# Fitting an antibody to an HxlR-type protein

How can a binder cover exposed hydrophobic side chains while satisfying the charged groups beside them? This is the problem posed by our target, an HTH hxlR-type domain-containing protein from Bacilli. Its largely helical site mixes leucine, proline and tyrosine with acidic and basic residues, which are costly to remove from water unless they find polar partners.

All structures and binding effects described here are computed predictions, with no measurements behind them.

Target sequence: MKSETENNCLTGDYGFENIERLVTMIGGKWKIQIIYHLSGNPNIRYGQLKRKIPEVSHKILSAQLKDLEKDKLILRIEHDEVVPRVEYLLTELGRSLLPVYEVFGNWCDENKHIFRRVEI

Starting antibody Fv: VH: EVQLVQSGAEVKKPGASVKVSCKASGYTFTGSYMHWVRQAPGQGLEWIGGIDPAIDFTKYRRKFQGRVTMTADTSTSTVYMELSSLRSEDTAVYYCTRSDLSKIPTYFDYWGQGTLVTVSS VL: DVQVTQSPSSLSASVGDRVTITCRSSQSLKGRFTPDDFSWYLHKPGKAPQLLIYGASNRASGVPDRFSGSGSGTDFTLTISSLQPEDFATYYCLQYYNTLFTFGQGTKVEIK

Here is the predicted structure of the unmutated complex.
């Protein structure tokens, strides 16, 4: 049985449903920072990641990691050693988001003026 | 210590399908992106696609989309590539290889021995 | 899709010669999230390909120091500083971008 016609996120029969799901998967305050640090630090442990994002609470970081794992963007690796060792890495799906974030970064660079309104 | 051992050579007729296996050992299977690469006689290396077994994620080169299916069995640490609607130009040596998702940057570090698939009338 | 153009397609050289092979990609690898995902392989008939260089410039374990890689962004180069008899093979570059892997067309290095 052949599949139906192509389903584009913005032009297909789904309307905006898939792009809205993506926003839910990667949205929020912390997920881009987690993905960024995993992209530069494979095999990172929880404590190492917490030190790279010192402003996040332990409770929130743990919940964010669980969400990312549920969405299949990261993998939690538990090594079978005398002292338990848990590491995190990006899945191939998670790595596929890195070019998307690069586009976001480029857009922000081109439009820096809209972000200068913060009083110190 | 890392080994990728592929299934044996196949001879097929045009229009048939072939399924090649690649059994991995010596590492944590679910931390790798597994790939199939082929070389037809007189041609260069060609990436066909890959599978992330931990999440059953597949990606195929556009040219093979619709003819290739890659699957993994994590209980046996084995990946499979099935190529359908075979043509004479699909005659090639097919390699499995891996990229370690726990390492940066990305490259193919270990390779299977290759599987010759011959498509002839 | 990313396109990777490798040159030359073939060359003849003598033992001791310096050999240079180039690849040019349609997609820049310069980004703030990833290192250069560019690698070089050696392939001899009847054998599986062998990794030479990863991350544009890092030699794989056991690869002789006559092999070196350089480049960034879109232009990448493999250099063999002094060709040895065992270096006659076909060489391939490989780029990873956005879950896809693209080989160059290959460079066959033959002895004169």
């Amino acid at each position: 049985m052949k599949s139906e016609t192509e389903n584009n996120c913005l032009t297909g029969d789904y309307g905006f449903e898939n792009i809205e799901r993506l926003v839910t998967m990667i949205g929020g305050k912390w997920k881009i920072q987690i993905i960024y640090h995993l992209s530069g630090n494979p095999n990172i442990r929880y404590g190492q990641l917490k030190r790279k994002i010192p402003e996040v609470s332990h409770k929130i970081l743990s919940a964010q990691l669980k969400d990312l794992e549920k969405d299949k963007l990261i993998l939690r690796i538990e090594h079978d050693e005398v002292v338990p060792r848990v590491e995190y890495l990006l899945t191939e799906l998670g790595r596929s988001l890195l070019p998307v974030y690069e586009v976001f970064g480029n857009w922000c660079d081109e439009n820096k003026h809209i972000f200068r309104r913060v009083e110190i | 210590e890392v080994q990728l051992v592929q299934s044996g050579a196949e001879v097929k007729k045009p229009g048939a399908s072939v399924k090649v296996s690649c059994k991995a050992s010596g590492y944590t299977f679910t931390g790798s992106y597994m790939h199939w690469v082929r070389q037809a006689p007189g041609q260069g290396l060609e990436w066909i696609g890959g599978i992330d077994p931990a999440i059953d994620f597949t990606k195929y080169r556009r040219k093979f989309q619709g003819r290739v299916t890659m699957t993994a069995d994590t209980s046996t640490s084995t990946v499979y590539m099935e190529l359908s609607s075979l043509r004479s130009e699909d005659t090639a040596v097919y390699y499995c290889t891996r990229s370690d998702l726990s390492k940066i940057p990305t490259y193919f570090d270990y390779w299977g021995q290759g599987t010759l698939v011959t498509v002839s009338s | 899709d990313v396109q990777v153009t490798q040159s030359p397609s073939s060359l003849s050289a003598s033992v001791g010669d310096r050999v240079t092979i180039t690849c040019r990609s349609s997609q820049s690898l310069k980004g703030r999230f990833t290192p250069d995902d560019f690698s070089w392989y050696l392939h001899k008939p009847g054998k599986a390909p062998q990794l030479l260089i990863y991350g544009a410039s890092n030699r794989a374990s056991g690869v002789p120091d006559r092999f070196s890689g350089s480049g960034s962004g879109t232009d990448f180069t493999l250099t063999i500083s002094s060709l040895q008899p065992e270096d006659f093979a076909t060489y391939y570059c490989l780029q990873y971008y956005n879950t896809l892997f693209t080989f160059g067309q290959g460079t066959k290095v033959e002895i004169k």

Numbering runs sequentially along each chain rather than following an antibody convention. Each mutant is built on the best design so far and compared with it.

## 1. Heavy-chain Ser102 and light-chain Thr99

With arginine in place of heavy-chain Ser102 and glycine in place of light-chain Thr99, predicted affinity decreases sharply. The serine's backbone originally hydrogen-bonds to target Asn43, while the threonine rests against target Glu92 and Ser96. The mutant has no reliably modelled binding mode, and neither swap can be blamed alone.

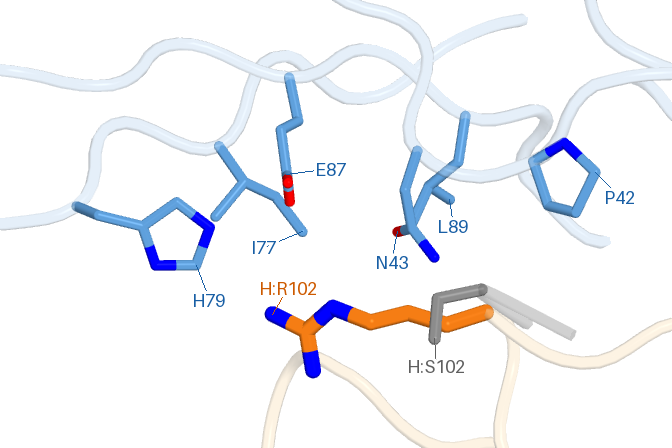
Arginine (orange) in place of heavy-chain Ser102 (gray), with target residues including Asn43, Glu87 and Leu89 (blue). The close-ups each come from a single predicted structure, whose polar contacts are dashed; the text goes by what most predictions agree on, which may be fewer bonds.

## 2. Heavy-chain Ser102

Threonine in place of heavy-chain Ser102, on its own, ranks far worse. It adds only a methyl group near target Asn43, yet the complex becomes uncertain, leaving no trustworthy contacts to explain the drop.

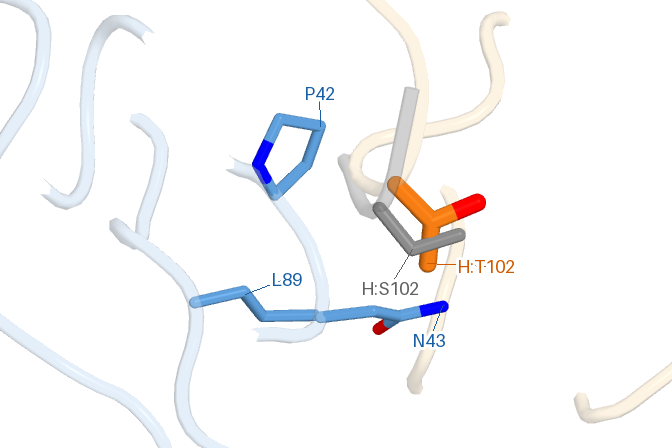
Threonine in place of heavy-chain Ser102, with target Pro42, Asn43 and Leu89.

## 3. Heavy-chain Tyr33 and Leu101

Histidine in place of heavy-chain Tyr33, with tyrosine in place of heavy-chain Leu101, is predicted to be very harmful. The original residues lie against target Glu92 and Arg95, respectively, a reminder that charged side chains also offer hydrocarbon for packing. Shrinking one partner and enlarging the other may spoil this fit, though the mutant's geometry is too uncertain to tell.

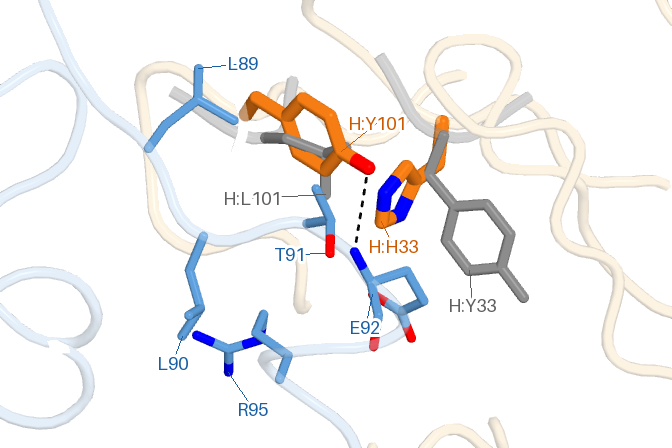
Histidine in place of heavy-chain Tyr33 and tyrosine in place of heavy-chain Leu101, with target Glu92 and Arg95.

## 4. Heavy-chain Phe57 and light-chain Phe33

The mutant with leucine in place of heavy-chain Phe57 and tryptophan in place of light-chain Phe33 is far inferior by the score. The heavy-chain ring normally covers target Glu92 and Leu93, and the light-chain ring nestles among target Tyr36, Leu98, Tyr101 and Glu102. No dependable complex emerges. Both replacements are hydrophobic, which suggests that shape matters at one or both positions.

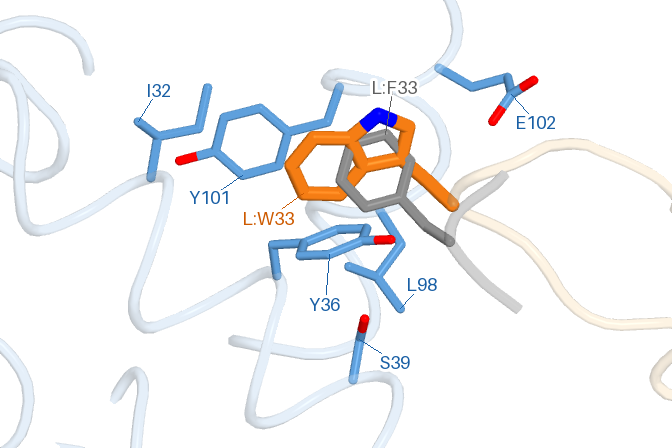
Tryptophan in place of light-chain Phe33, with target Tyr36, Leu98, Tyr101 and Glu102.

## 5. Heavy-chain Thr30

With tyrosine in place of heavy-chain Thr30, predicted affinity increases. Both side chains merely graze target Leu75, and light-chain Thr34 loses its contact with target Leu98, so the contacts do not explain the gain. This mutant replaces the start as the best design so far.

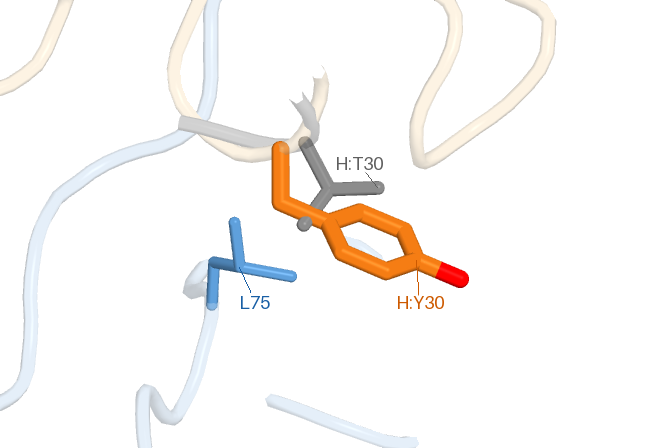
Tyrosine in place of heavy-chain Thr30, with target Leu75.

## 6. Heavy-chain Ile104 and light-chain Asn98

Glycine in place of heavy-chain Ile104, with tyrosine in place of light-chain Asn98, ranks worse. The isoleucine, in CDR-H3, covers target Ser39, Gly40 and Pro42, whereas glycine only brushes the proline. The tyrosine keeps the contact with target Pro99 and adds Glu102.

CDR-H3 gains packing elsewhere, but heavy-chain Asp52 loses its hydrogen bond to the target Glu92 backbone. That loss and the missing isoleucine plausibly outweigh the additions.

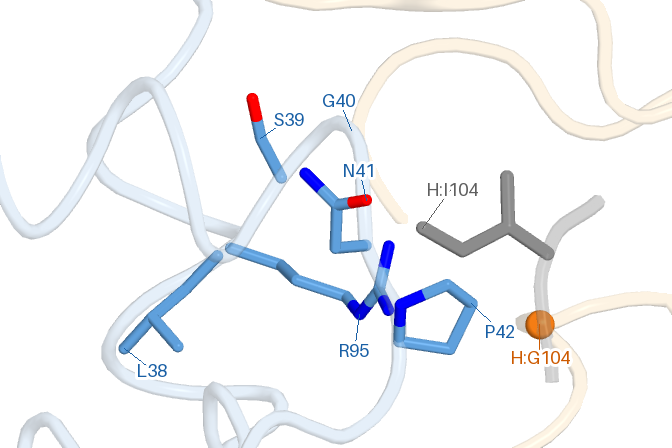
Glycine in place of heavy-chain Ile104, with target Ser39, Gly40 and Pro42.

## 7. Heavy-chain Phe57 and light-chain Arg32

Aspartate in place of heavy-chain Phe57 and tyrosine in place of light-chain Arg32 together decrease predicted affinity greatly. The arginine forms salt bridges with target Glu102 and Asp109, which neutral tyrosine cannot reproduce. Aspartate, meanwhile, would bring negative charge near target Glu92. Poor charge matching is a reasonable inference, although the mutant cannot be placed with confidence.

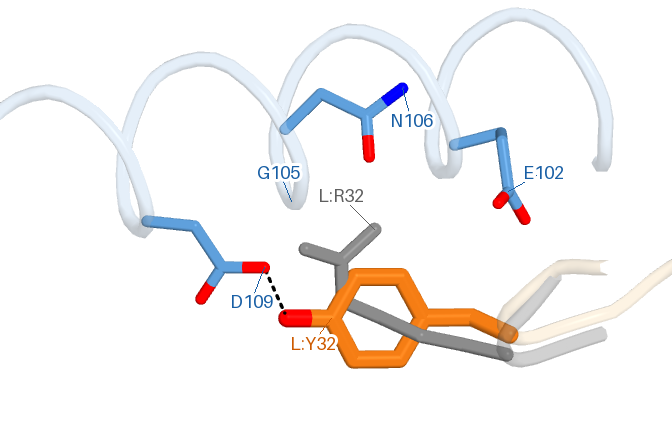
Tyrosine in place of light-chain Arg32, with target Glu102, Gly105, Asn106 and Asp109.

## 8. Light-chain Phe33

Tyrosine in place of light-chain Phe33 is predicted to be harmful. The ring still meets target Tyr36, Tyr101 and Glu102 but no longer Leu98, and neighbouring light-chain Arg32 loses its hydrogen bond to the target Gly105 backbone. Accommodating the extra hydroxyl may shift this part of CDR-L1.

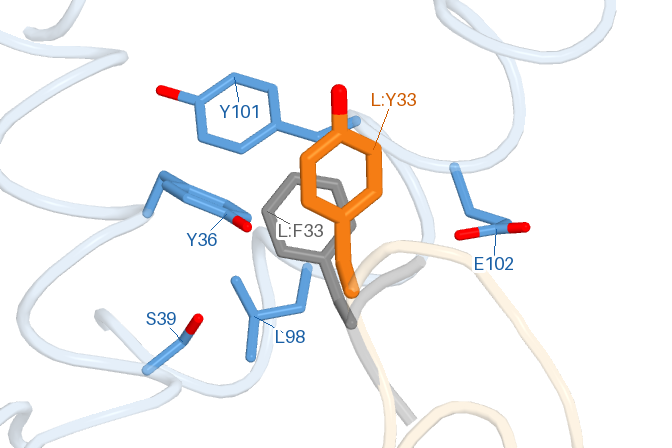
Tyrosine in place of light-chain Phe33, with target Tyr36, Leu98, Tyr101 and Glu102.

## 9. Light-chain Gly31 and Asn98

Tyrosines in place of light-chain Gly31 and Asn98 give a mutant that is inferior by the score. The first turns a glancing contact with target Glu102 into packing, and the second reaches target Leu98 as well as Pro99. However, the backbone of light-chain Phe33 loses its hydrogen bond to target Glu102. The added packing may come at the expense of loop geometry.

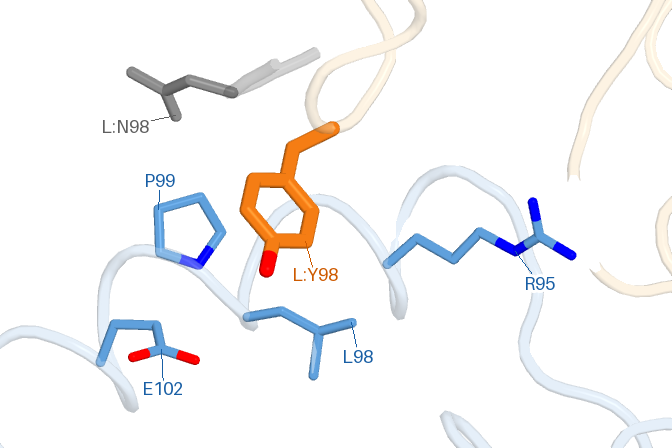
Tyrosine in place of light-chain Asn98, with target Leu98, Pro99 and Glu102.

## 10. Heavy-chain Ser102 and Ile104

With glutamate in place of heavy-chain Ser102 and glycine in place of heavy-chain Ile104, the design ranks far worse. Beforehand, the serine hydrogen-bonds to target Asn43 and the isoleucine covers target Ser39, Gly40 and Pro42. Afterwards there is no convincing arrangement to inspect. Lost packing and a poorly accommodated charge could both contribute.

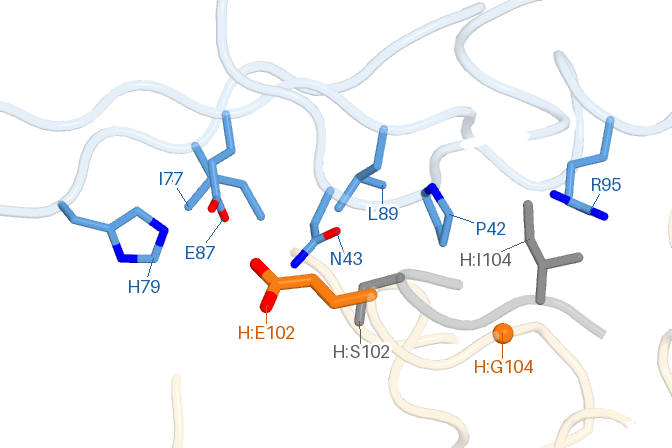
Glutamate and glycine in place of heavy-chain Ser102 and Ile104, with target Pro42, Asn43 and Glu87.

## 11. Heavy-chain Gly31 and Ile104

Asparagine in place of heavy-chain Gly31, with glutamate in place of heavy-chain Ile104, is predicted to be strongly harmful. The glycine only skims target Leu75, while the isoleucine sits against the uncharged target Ser39, Gly40 and Pro42. Burying a carboxylate there would probably be costly, but the mutant's structure is unreliable and the asparagine may share the blame.

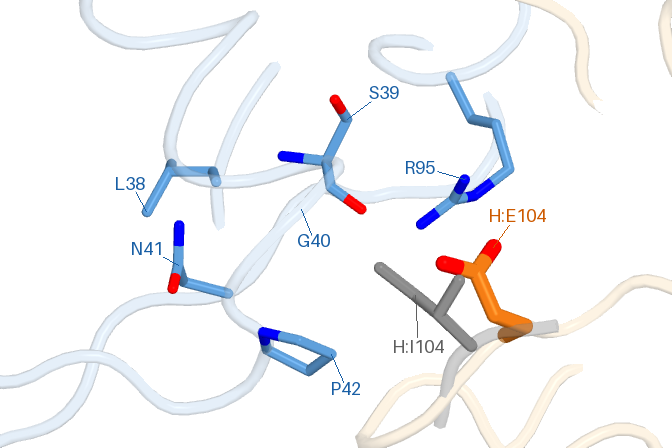
Glutamate in place of heavy-chain Ile104, with target Ser39, Gly40 and Pro42.

## 12. Heavy-chain Ser102 and Ile104

With arginine in place of heavy-chain Ser102 and glycine in place of heavy-chain Ile104, predicted affinity decreases. Arginine trades the hydrogen bond to target Asn43 for packing against that residue and target Leu89. Glycine hardly reaches target Pro42 and Arg95, and heavy-chain Asp52 again loses its bond to target Glu92. The parallel with mutant 6 suggests that the isoleucine matters, though it is never swapped alone.

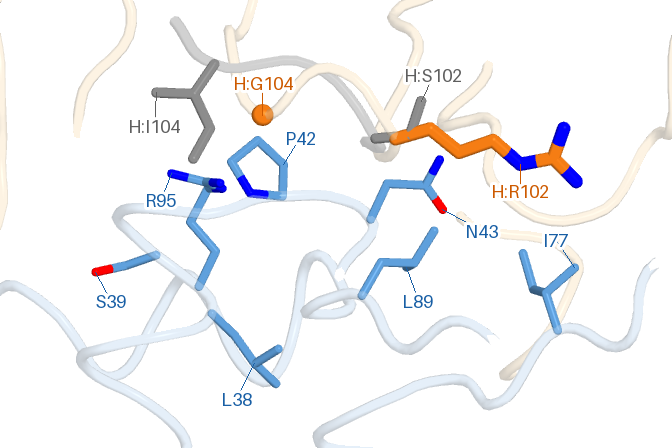
Arginine and glycine in place of heavy-chain Ser102 and Ile104, with target Pro42, Asn43, Leu89 and Arg95.

## 13. Heavy-chain Gly31 and light-chain Thr99

Proline in place of heavy-chain Gly31, with serine in place of light-chain Thr99, is predicted to be helpful. Where glycine grazes target Leu75, proline packs against target Leu89 and may also stiffen CDR-H1. Serine exchanges threonine's contact with target Ser96 for packing and a hydrogen bond at target Glu92, a natural partner for a hydroxyl. Either swap could be responsible, and both are carried forward.

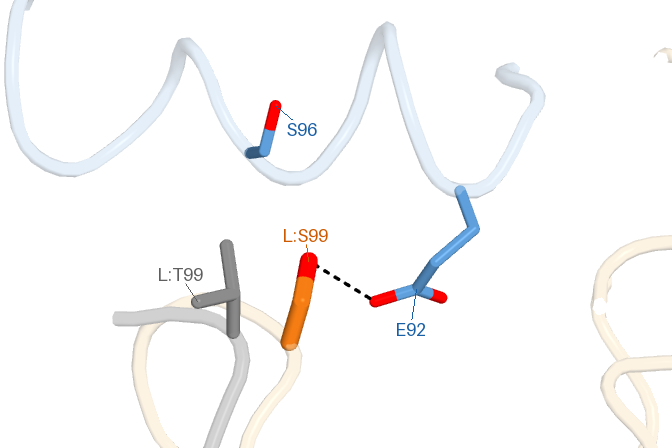
Serine in place of light-chain Thr99, with target Glu92 and Ser96.

## 14. Heavy-chain Ser102

Threonine in place of heavy-chain Ser102 is now predicted to be harmless, ranking about level. Packing against target Asn43 replaces the backbone hydrogen bond to it. The same swap is very damaging in mutant 2, so its effect appears to depend on the surrounding sequence. The best design so far keeps serine.

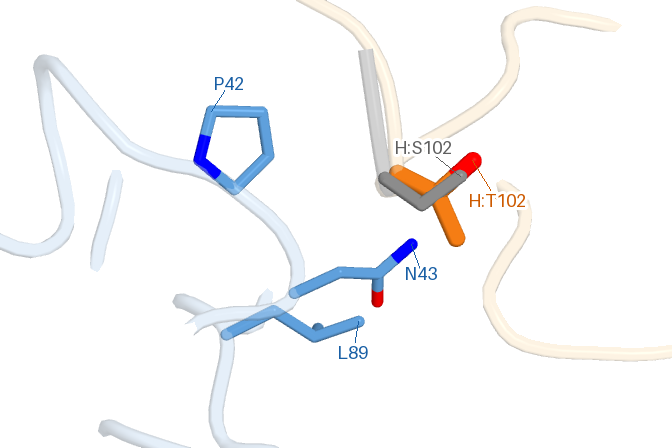
Threonine in place of heavy-chain Ser102, with target Pro42, Asn43 and Leu89.

## 15. Heavy-chain Ser102 and Pro105, light-chain Leu29

Threonine in place of heavy-chain Ser102, glycine in place of heavy-chain Pro105 and isoleucine in place of light-chain Leu29 leave predicted affinity essentially unchanged. Threonine again rests on target Asn43, and neither light-chain side chain steadily touches the target. Glycine adds a backbone hydrogen bond to target Arg95, perhaps offset by greater flexibility. This mutant is set aside.

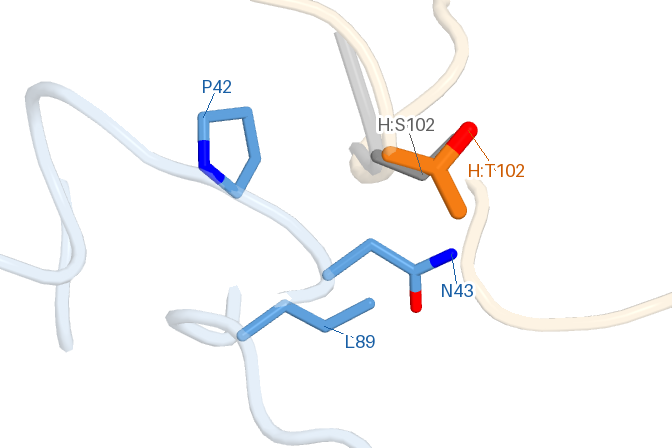
Threonine in place of heavy-chain Ser102, shown with target Pro42, Asn43 and Leu89.

## 16. Heavy-chain Tyr33 and Ile55

Alanine in place of heavy-chain Tyr33, with tyrosine in place of heavy-chain Ile55, ranks worse. Alanine scarcely reaches target Glu92, which also loses packing from light-chain Tyr96 and Ser99. The new tyrosine retains isoleucine's contacts with target Lys72 and Thr91 but misses Leu93. Looser packing around this helix is a likely cause.

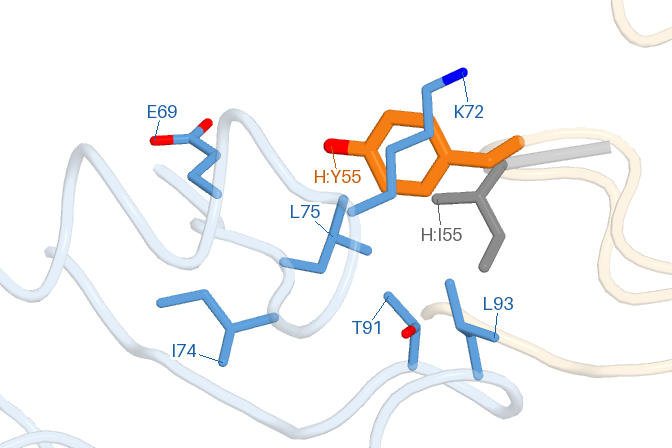
Tyrosine in place of heavy-chain Ile55, with target Lys72, Thr91 and Leu93.

## 17. Heavy-chain Asp52, Ser99 and Ser102

The heavy-chain mutant with glutamine in place of Asp52, valine in place of Ser99 and threonine in place of Ser102 is superior by the score. Glutamine keeps the hydrogen bond to the target Glu92 backbone and shifts its packing to target Thr91. Being neutral, it may relieve repulsion from that glutamate. Valine, like the serine before it, makes no lasting target contact, and threonine leans on target Asn43.

Target Arg95 gains a hydrogen bond from light-chain Tyr96 while losing those to the backbone of heavy-chain Leu101 and Lys103. No single swap can take the credit, and all three are kept.

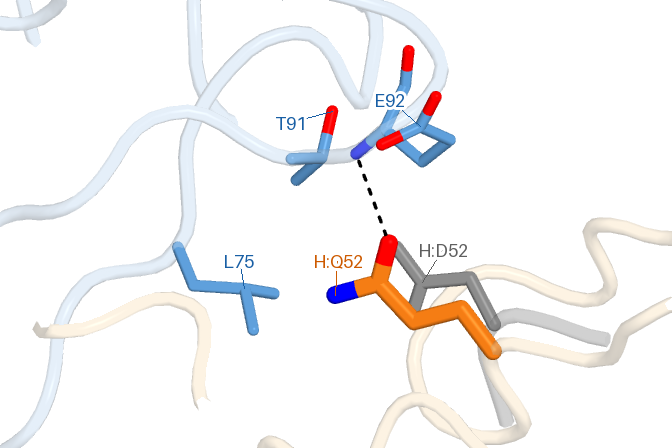
Glutamine in place of heavy-chain Asp52, with target Leu75, Thr91 and Glu92.

## What the predictions favor

Mutant 17, which also carries the swaps of mutants 5 and 13, is the best overall and ranks far better than the start.

Final design: VH: EVQLVQSGAEVKKPGASVKVSCKASGYTFYPSYMHWVRQAPGQGLEWIGGIQPAIDFTKYRRKFQGRVTMTADTSTSTVYMELSSLRSEDTAVYYCTRVDLTKIPTYFDYWGQGTLVTVSS VL: DVQVTQSPSSLSASVGDRVTITCRSSQSLKGRFTPDDFSWYLHKPGKAPQLLIYGASNRASGVPDRFSGSGSGTDFTLTISSLQPEDFATYYCLQYYNSLFTFGQGTKVEIK

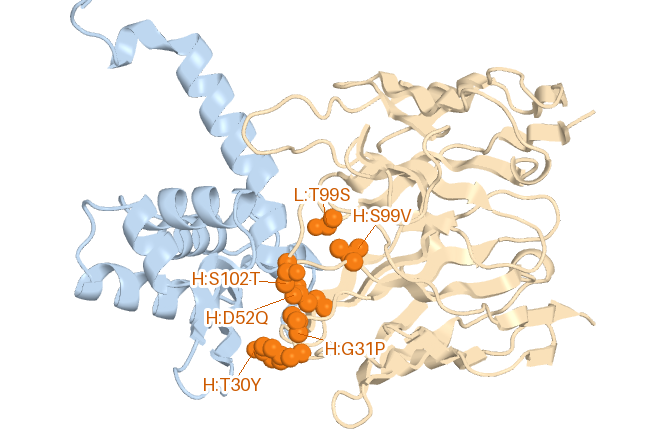
The final complex, with the target pale blue, the binder pale orange and side chains that differ from the start as orange spheres.

In CDR-L1, the predictions favor a positive charge at light-chain position 32, facing target Glu102 and Asp109. Beside it, light-chain Phe33 supplies an unsubstituted ring for target Tyr36, Leu98 and Tyr101.

Around target Glu92, they favor neutral hydrogen-bonding groups (heavy-chain Gln52, light-chain Tyr96 and Ser99) framed by aromatic and aliphatic packing (heavy-chain Tyr33, Ile55 and Phe57). Hydrophobic heavy-chain Leu101 suits target Arg95, and heavy-chain Ile104 suits target Gly40 and Pro42. Heavy-chain position 102 takes serine or, in the later designs, threonine. Heavy-chain Tyr30 and Pro31 end up covering target Leu75 and Ile77.

The clearest thing to avoid is a hydroxyl on light-chain Phe33. Less directly, the combined swaps argue against removing the charge of light-chain Arg32, trimming heavy-chain Tyr33 or Ile104, putting tyrosine at light-chain position 98, or placing acids at heavy-chain positions 57, 102 and 104.